A valine flanked by charged residues on a helix marks this site on a nucleotidyltransferase domain-containing protein from the Terrabacteria group. The binder is a nanobody, and each chain is numbered sequentially. All structures and outcomes here are computed: plausible predictions, but unconfirmed by experiment.

Target: MAVEQLPHEVWDIIDRIRVGYDPQRIIVFGSYARGTERSGSDLDLLVVKDTTARWADRVREVSRLVTPRRLPMDIIVKTPDEIEEALRERELFVRQIIEEGIVAYEREPASA

Starting nanobody: EVQLVESGGGLVQAGGSLRLSCVASGINVRDNVLAWYRQPPGNERDWVATINGDRTAYADSVKGRFTVSRDNAKNTLYLQMNSLEPEDTATYYCWDQENDIWGQGTLVTVSS

This is the structural model for those sequences.
């Protein structure tokens, strides 16, 4: 429903990250998730990836996949464990993203 | 040294088909994340398709008409383009994500 109302250039970005980075989940938040985006609004993305890479390396890898940037965007990459820890600690920012964002992609869990 | 060489471009009538090739050296096409981009005359490069292992993704504008594939024995990436439209006119490039290397491009012109 709300997922299908994202602009097609956002879907192209999501698909590039999905295939190129192979994350567990991609969540759109901020103005694009609320449908209130304007010219110049950042596309806010939370990418959930089970990785041991340092935070800066994660962001760099995802950023290469979406170059050239057709719209400004703000990309956050967290591991599933980092998300779970943030929720246990009641961090409002992460909680809002998880509860109110649009889950644009979610990989099926491994069978084991 | 990683090198990518595109070929197979040319002039084709609308509704026609064309297969582009990208021969790689210095990498194995099986192992790398590879993509096709295109640059229409006077415009920026646009993403076309990505292949990563068994996963593929396509820009909305080419879904159902274009297919990315590879031949690991020939170390070659392909783009099969069907139902071509004049809007598909562009220089087509292949890209190796891991090394951030581009080919020289091959020109496709689709006429009415």
């Amino acid at each position: 429903m709300a997922v299908e109302q994202l602009p097609h250039e956002v879907w192209d970005i999501i698909d590039r990250i999905r295939v190129g980075y192979d994350p567990q989940r991609i969540i759109v938040f901020g103005s694009y998730a609320r449908g209130t985006e304007r010219s110049g609004s950042d596309l806010d993305l939370l990418v959930v990836k089970d990785t041991t890479a340092r935070w800066a390396d994660r962001v760099r890898e995802v950023s290469r996949l979406v170059t050239p940037r057709r719209l400004p965007m703000d990309i956050i990459v967290k591991t599933p464990d980092e998300i779970e820890e943030a929720l246990r600690e009641r961090e409002l920012f992460v909680r809002q993203i998880i509860e109110e964002g649009i889950v644009a992609y979610e990989r099926e869990p491994a069978s084991a | 040294e990683v090198q990518l060489v595109e070929s197979g471009g040319g002039l084709v009538q609308a509704g026609g088909s064309l297969r582009l090739s990208c021969v790689a050296s210095g990498i194995n096409v099986r192992d790398n994340v590879l993509a096709w981009y295109r640059q229409p005359p006077g415009n920026e490069r646009d993403w076309v398709a990505t292949i990563n292992g068994d996963r593929t993704a396509y820009a909305d504008s080419v879904k159902g008409r274009f297919t990315v594939s590879r031949d690991n024995a020939k170390n070659t990436l392909y783009l099969q383009m069907n139902s071509l439209e004049p809007e598909d006119t562009a220089t087509y490039y292949c890209w190796d994500q891991e090394n951030d290397i581009w080919g020289q491009g091959t020109l496709v012109t689709v006429s009415s």

The valine is the target's V19. At the start, the binder's CDR2 gathers around it through T50, N52 and A57, while R55 pairs with target D22. In CDR3, W95 and Q97 meet target R64 and L65 on another helix. From the framework, W47 lies against target D12 and R16, and D46 forms a salt bridge with target R70.

## Step 1: Y58I

Y58I is predicted to bind more tightly than the starting design. Tyrosine and isoleucine at this CDR2 position both only graze target D12, so the contacts do not explain the gain. The substitution is carried forward.

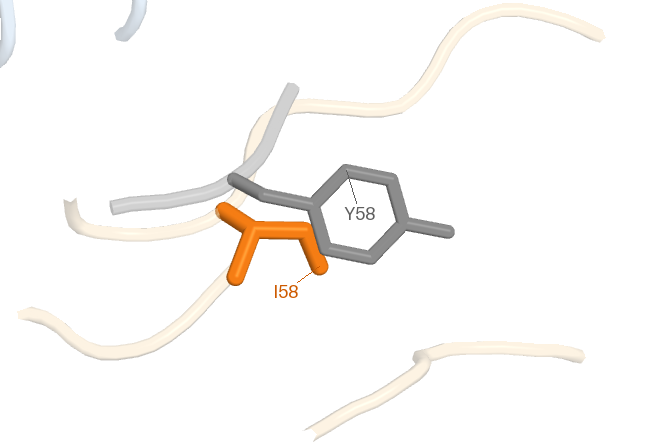
Y58I, with the old side chain gray and the new one orange; target residues, blue in these close-ups, are too distant to appear here. Throughout, dashed lines are the polar contacts of just the one model drawn; the description keeps to bonds found in a majority of the models.

## Step 2: D100K

Once D100K is in the sequence, predicted affinity is far lower. The CDR3 aspartate sits just within reach of target R64, and the lysine variant cannot be placed reliably on the target. Reversing the charge near an arginine may introduce repulsion. D100 stays.

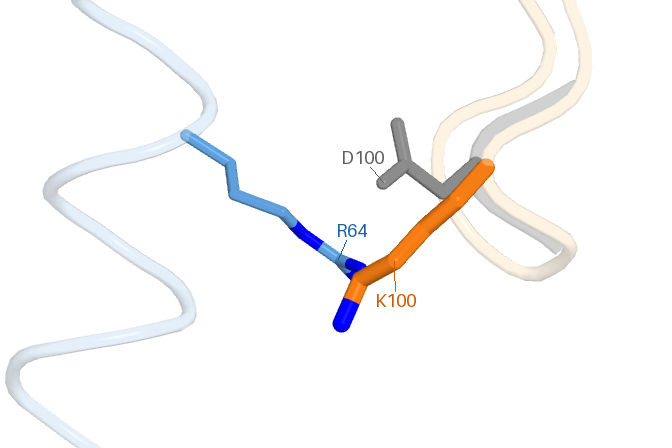
D100K laid onto the earlier design's pose, with target R64.

## Step 3: Q97I

For the binder carrying Q97I, modelled association is favored over the running best. This CDR3 position keeps its backbone hydrogen bond to target R64 and its contact with L65, and now also rests against R64. Binder Y37 gains contact with target T67. A nonpolar side chain plausibly suits the leucine and the arginine's aliphatic stem. I97 is adopted.

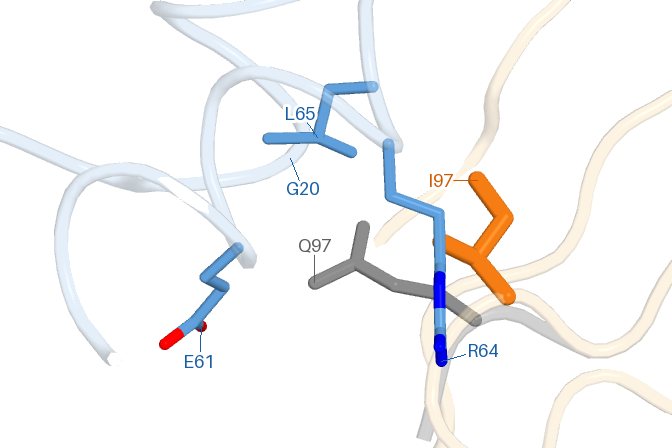
Q97I with target G20, E61, R64 and L65.

## Step 4: A57G/I97L

For A57G/I97L, the model expects binding to fall sharply. A57 fits against target D15 and V19, whereas glycine only skims R18 and V19. L97 keeps the isoleucine's contacts and adds target E61, but elsewhere binder Y37, R45 and R55 lose contacts with target T67, R70 and V19, respectively. Removing the alanine's methyl group may be costly, though the substitutions are not tested separately. Neither is kept.

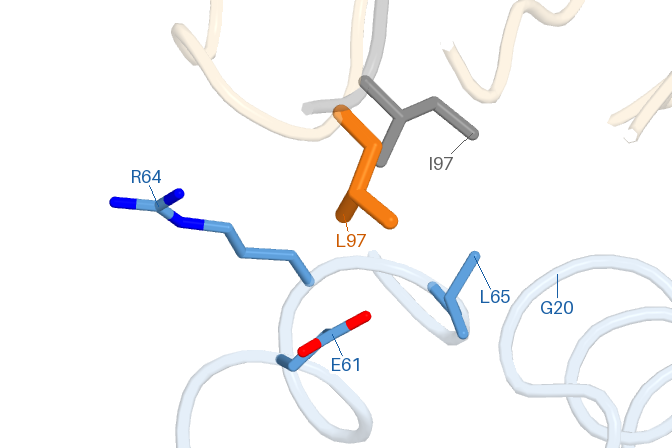
I97L with target G20, E61, R64 and L65.

## Step 5: R55L

With R55L in place, predicted binding is about the same as for the running best. In that design, the CDR2 arginine touches target V19 and hydrogen-bonds to target Y105, but lies near the like charge of R18. Leucine contacts V19 and D22, so relief from repulsion may offset the lost bond. R55 remains.

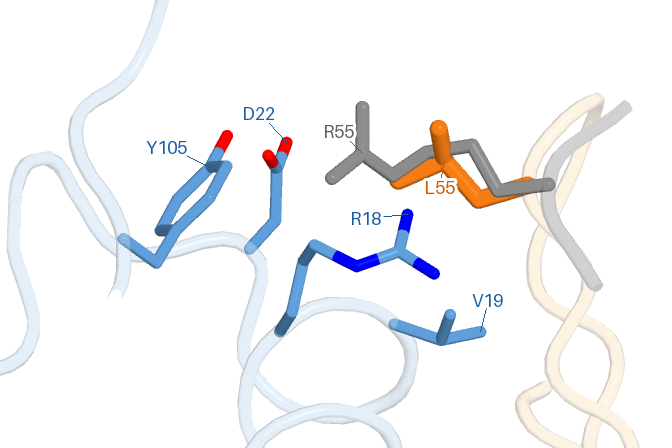
R55L with target R18, V19, D22 and Y105.

## Step 6: N52W

Predicted affinity for the N52W variant goes down steeply. The CDR2 asparagine lies against target V19 and hydrogen-bonds to its backbone; with tryptophan, no dependable binding arrangement emerges. The large ring probably cannot reproduce this close polar fit, and the substitution is dropped.

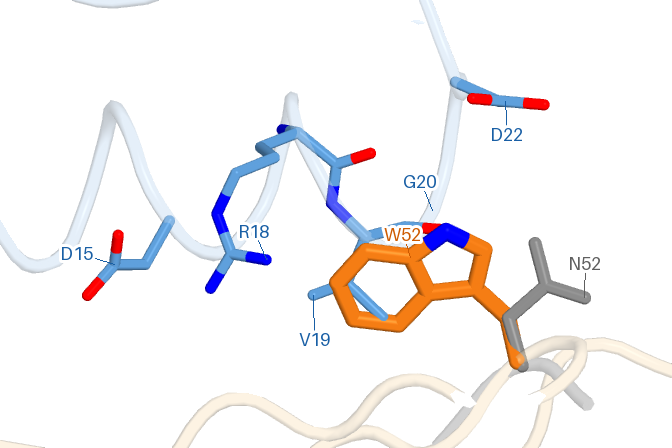
N52W laid onto the earlier design's pose, with target D15, R18, V19, G20 and D22.

## Step 7: R55D

R55D is predicted to bind much more loosely than the running best. The arginine's contacts with target V19 and Y105 give way to a complex the model cannot settle. Aspartate might seem a good partner for target R18, but target D22 is also close and may repel it. The arginine is retained.

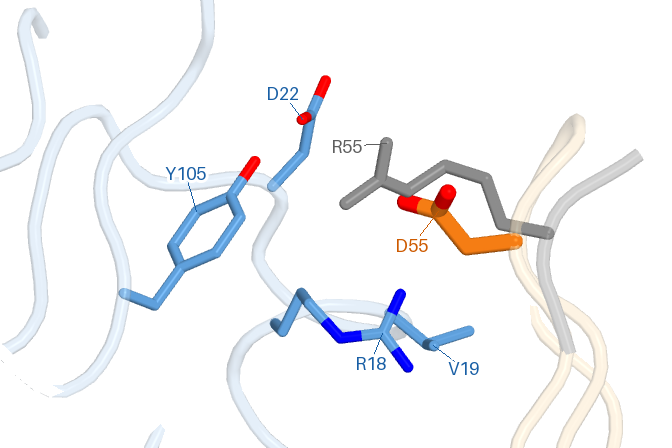
R55D laid onto the earlier design's pose, with target R18, V19, D22 and Y105.

## Step 8: A57K

Once A57K is introduced, computed affinity is much lower. Alanine sits directly against target D15 and V19, and the lysine variant has no well-defined placement. Although lysine could in principle pair with D15, there is probably too little room for it. A57 stays.

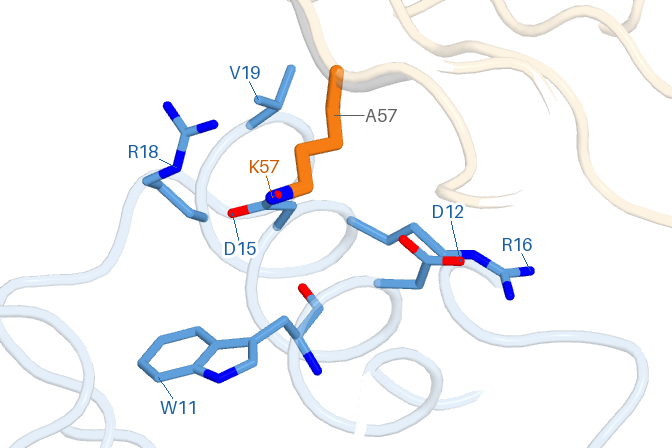
A57K laid onto the earlier design's pose, with target W11, D12, D15, R16, R18 and V19.

## Step 9: R55Y

For the binder carrying R55Y, predicted association is strongly disfavored relative to the running best. Tyrosine still touches target V19 but loses the hydrogen bond to Y105. Leucine gives up that bond without penalty, so the contacts do not account for the drop; the rigid ring may fit poorly. The substitution is discarded.

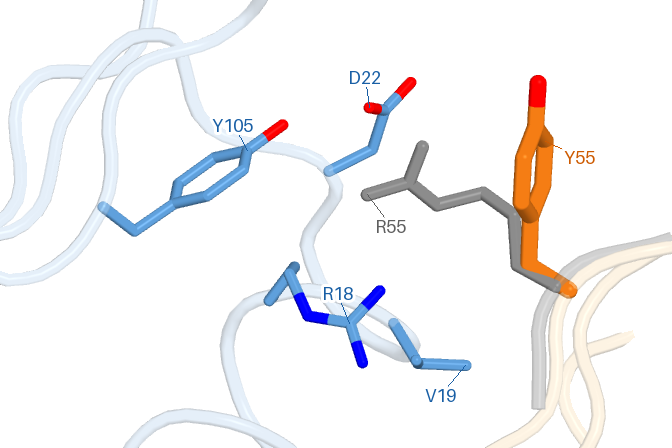
R55Y with target R18, V19, D22 and Y105.

## Step 10: T50I/E98G

For T50I/E98G, the model expects binding to rise. Position 50 in CDR2 trades contact with target V19 for R16. In CDR3, E98 only brushes target R64, whereas G98 hydrogen-bonds to it through the backbone. Binder E44 and D46 gain contact with target P68, while binder Y37, R45 and D60 lose hydrogen bonds. Added nonpolar surface, a more pliable loop, or both could be responsible. Both substitutions are carried forward.

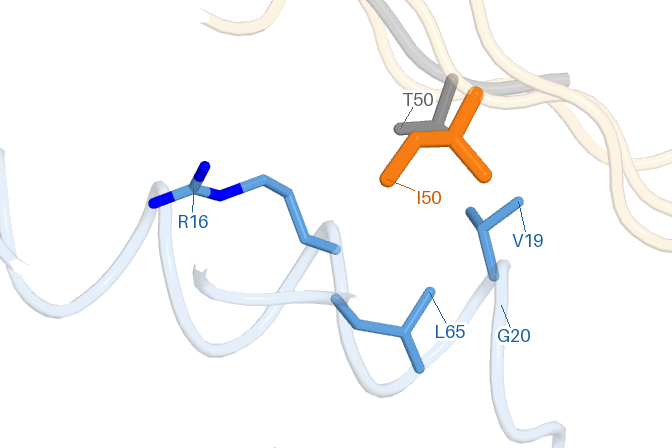
T50I with target R16, V19, G20 and L65.

## Step 11: R55N

With R55N in place, modelled binding roughly matches the running best. Asparagine keeps the contact with target V19, shedding both the bond to Y105 and the like-charge approach to R18. Binder E44 also loses a salt bridge to target R70. As with leucine, a modest neutral side chain appears sufficient here. The running best is unchanged.

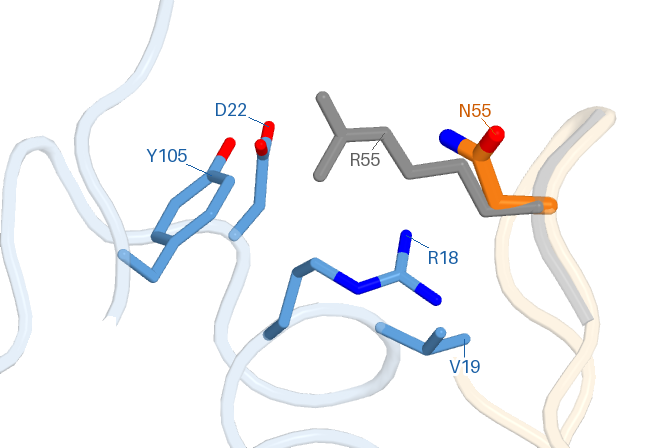
R55N with target R18, V19, D22 and Y105.

## Step 12: N52H/A57H

Predicted affinity for the N52H/A57H variant goes down. H52 preserves the hydrogen bond to the target's V19 backbone and adds one to that of G20. H57 keeps the alanine's contacts with target D15 and V19, reaches R16 and hydrogen-bonds to D12. The richer contacts do not explain the decline, although crowding by either ring is possible. Neither is adopted.

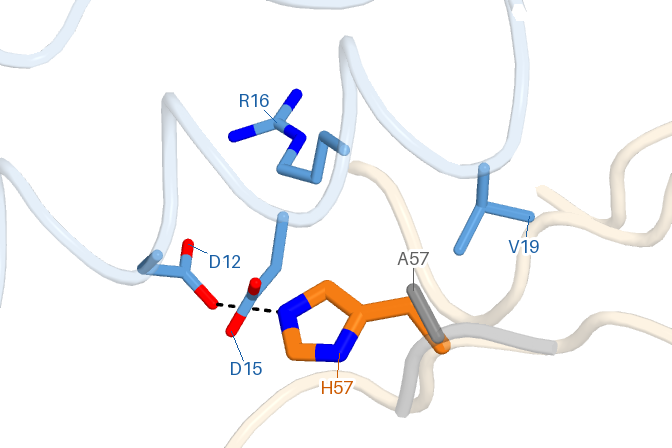
A57H with target D12, D15, R16 and V19.

## Step 13: N52I

N52I is expected to bind far more loosely than the running best. Isoleucine's side chain cannot hydrogen-bond to the target's V19 backbone and makes only glancing contact with that residue. The binder shifts, and its E44 loses the salt bridge to target R70. This suggests that the asparagine helps hold the nanobody in register. N52 stays.

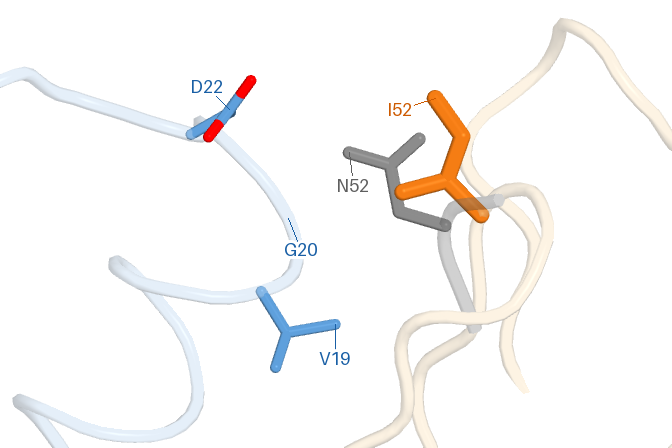
N52I with target V19, G20 and D22.

## Step 14: V33Q/W95E

Once V33Q/W95E is in the sequence, predicted affinity is far lower. In CDR1, Q33 keeps the valine's contact with target G20 and adds a hydrogen bond to its backbone. In CDR3, W95 rests on target R64, but E95 finds no lasting partner despite its complementary charge. Binder E44 and D46 also leave target P68. Losing the aromatic surface is a plausible cause, though it is not isolated. Both substitutions are dropped.

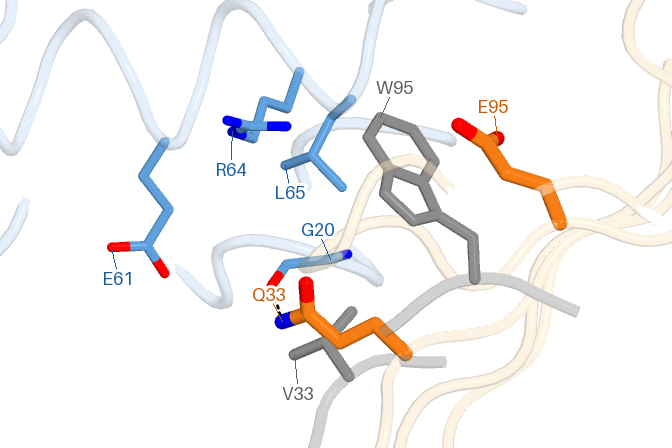
V33Q/W95E with target G20, E61, R64 and L65.

## Step 15: T56F/I97Y

For the binder carrying T56F/I97Y, computed association is favored over the running best. F56 in CDR2, like the threonine, only grazes target R18 and V19. Y97 retains the interactions with target R64 and L65 and extends to E61, hydrogen-bonding to its backbone. Binder W95 gains target L65 and I50 regains V19, while Y37 loses T67. The contacts point to the tyrosine, but a contribution from F56 cannot be excluded. Both are kept.

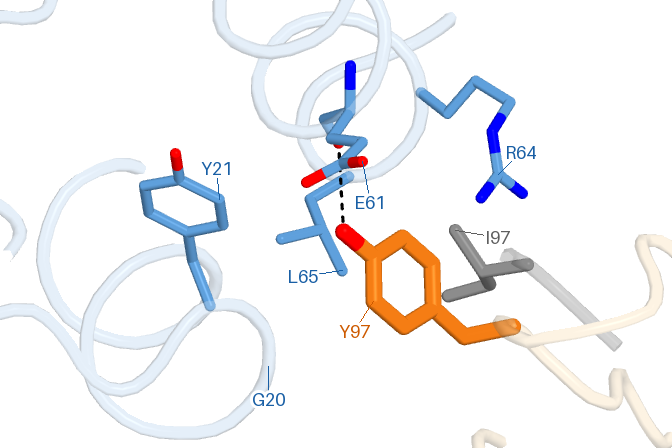
I97Y with target G20, Y21, E61, R64 and L65.

## Step 16: A57R

For A57R, the model expects binding to fall markedly. The alanine lies against target D15, and the arginine variant yields no trustworthy placement. As with lysine, a long cationic side chain probably does not fit so close to the helix. A57 is retained.

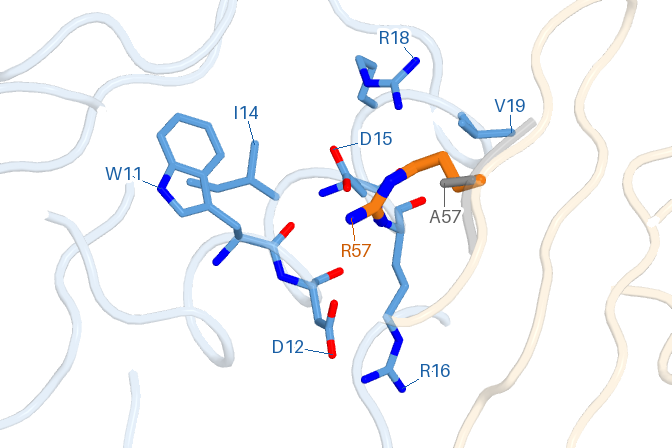
A57R laid onto the earlier design's pose, with target W11, D12, I14, D15, R16, R18 and V19.

## Final design and target preferences

The best design comes from step 15 and carries T50I/T56F/Y58I/Q97Y/E98G. It is predicted to bind far better than the start, with a confidently modelled interface.

Final nanobody: EVQLVESGGGLVQAGGSLRLSCVASGINVRDNVLAWYRQPPGNERDWVAIINGDRFAIADSVKGRFTVSRDNAKNTLYLQMNSLEPEDTATYYCWDYGNDIWGQGTLVTVSS

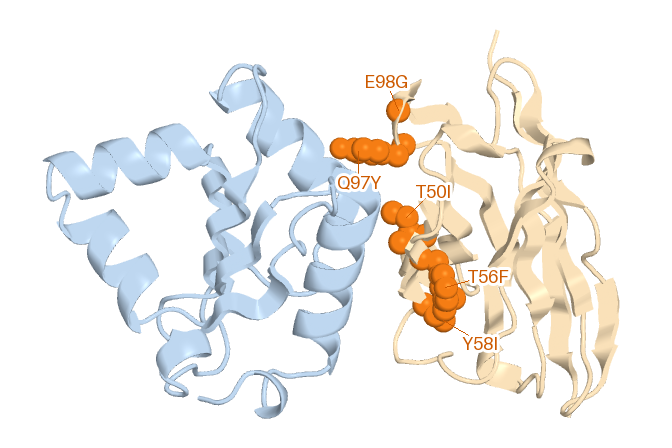
The final complex, with the target pale blue, the binder pale orange and side chains that differ from the start as orange spheres.

Around target V19, the predictions favor a close CDR2 fit: asparagine at binder position 52 to bond with the backbone, alanine at 57 against D15, and isoleucine at 50, although that arrives together with G98. Position 55 tolerates leucine or asparagine as well as arginine, which pairs with target D22 in the final model.

At target E61, R64 and L65, they favor substantial nonpolar or aromatic surface from CDR3, supplied by W95 and by isoleucine or tyrosine at 97, along with backbone hydrogen bonding to R64. The framework completes the interface, with W47 against target D12 and R16, D46 paired with R70, and D60 bonded to H8 and D12.

The predictions argue against lysine or arginine at binder position 57, tryptophan or isoleucine at 52, aspartate or tyrosine at 55, and lysine at 100. On this charged surface, neither a nearby opposite charge nor an extra hydrogen bond is enough to ensure better predicted binding.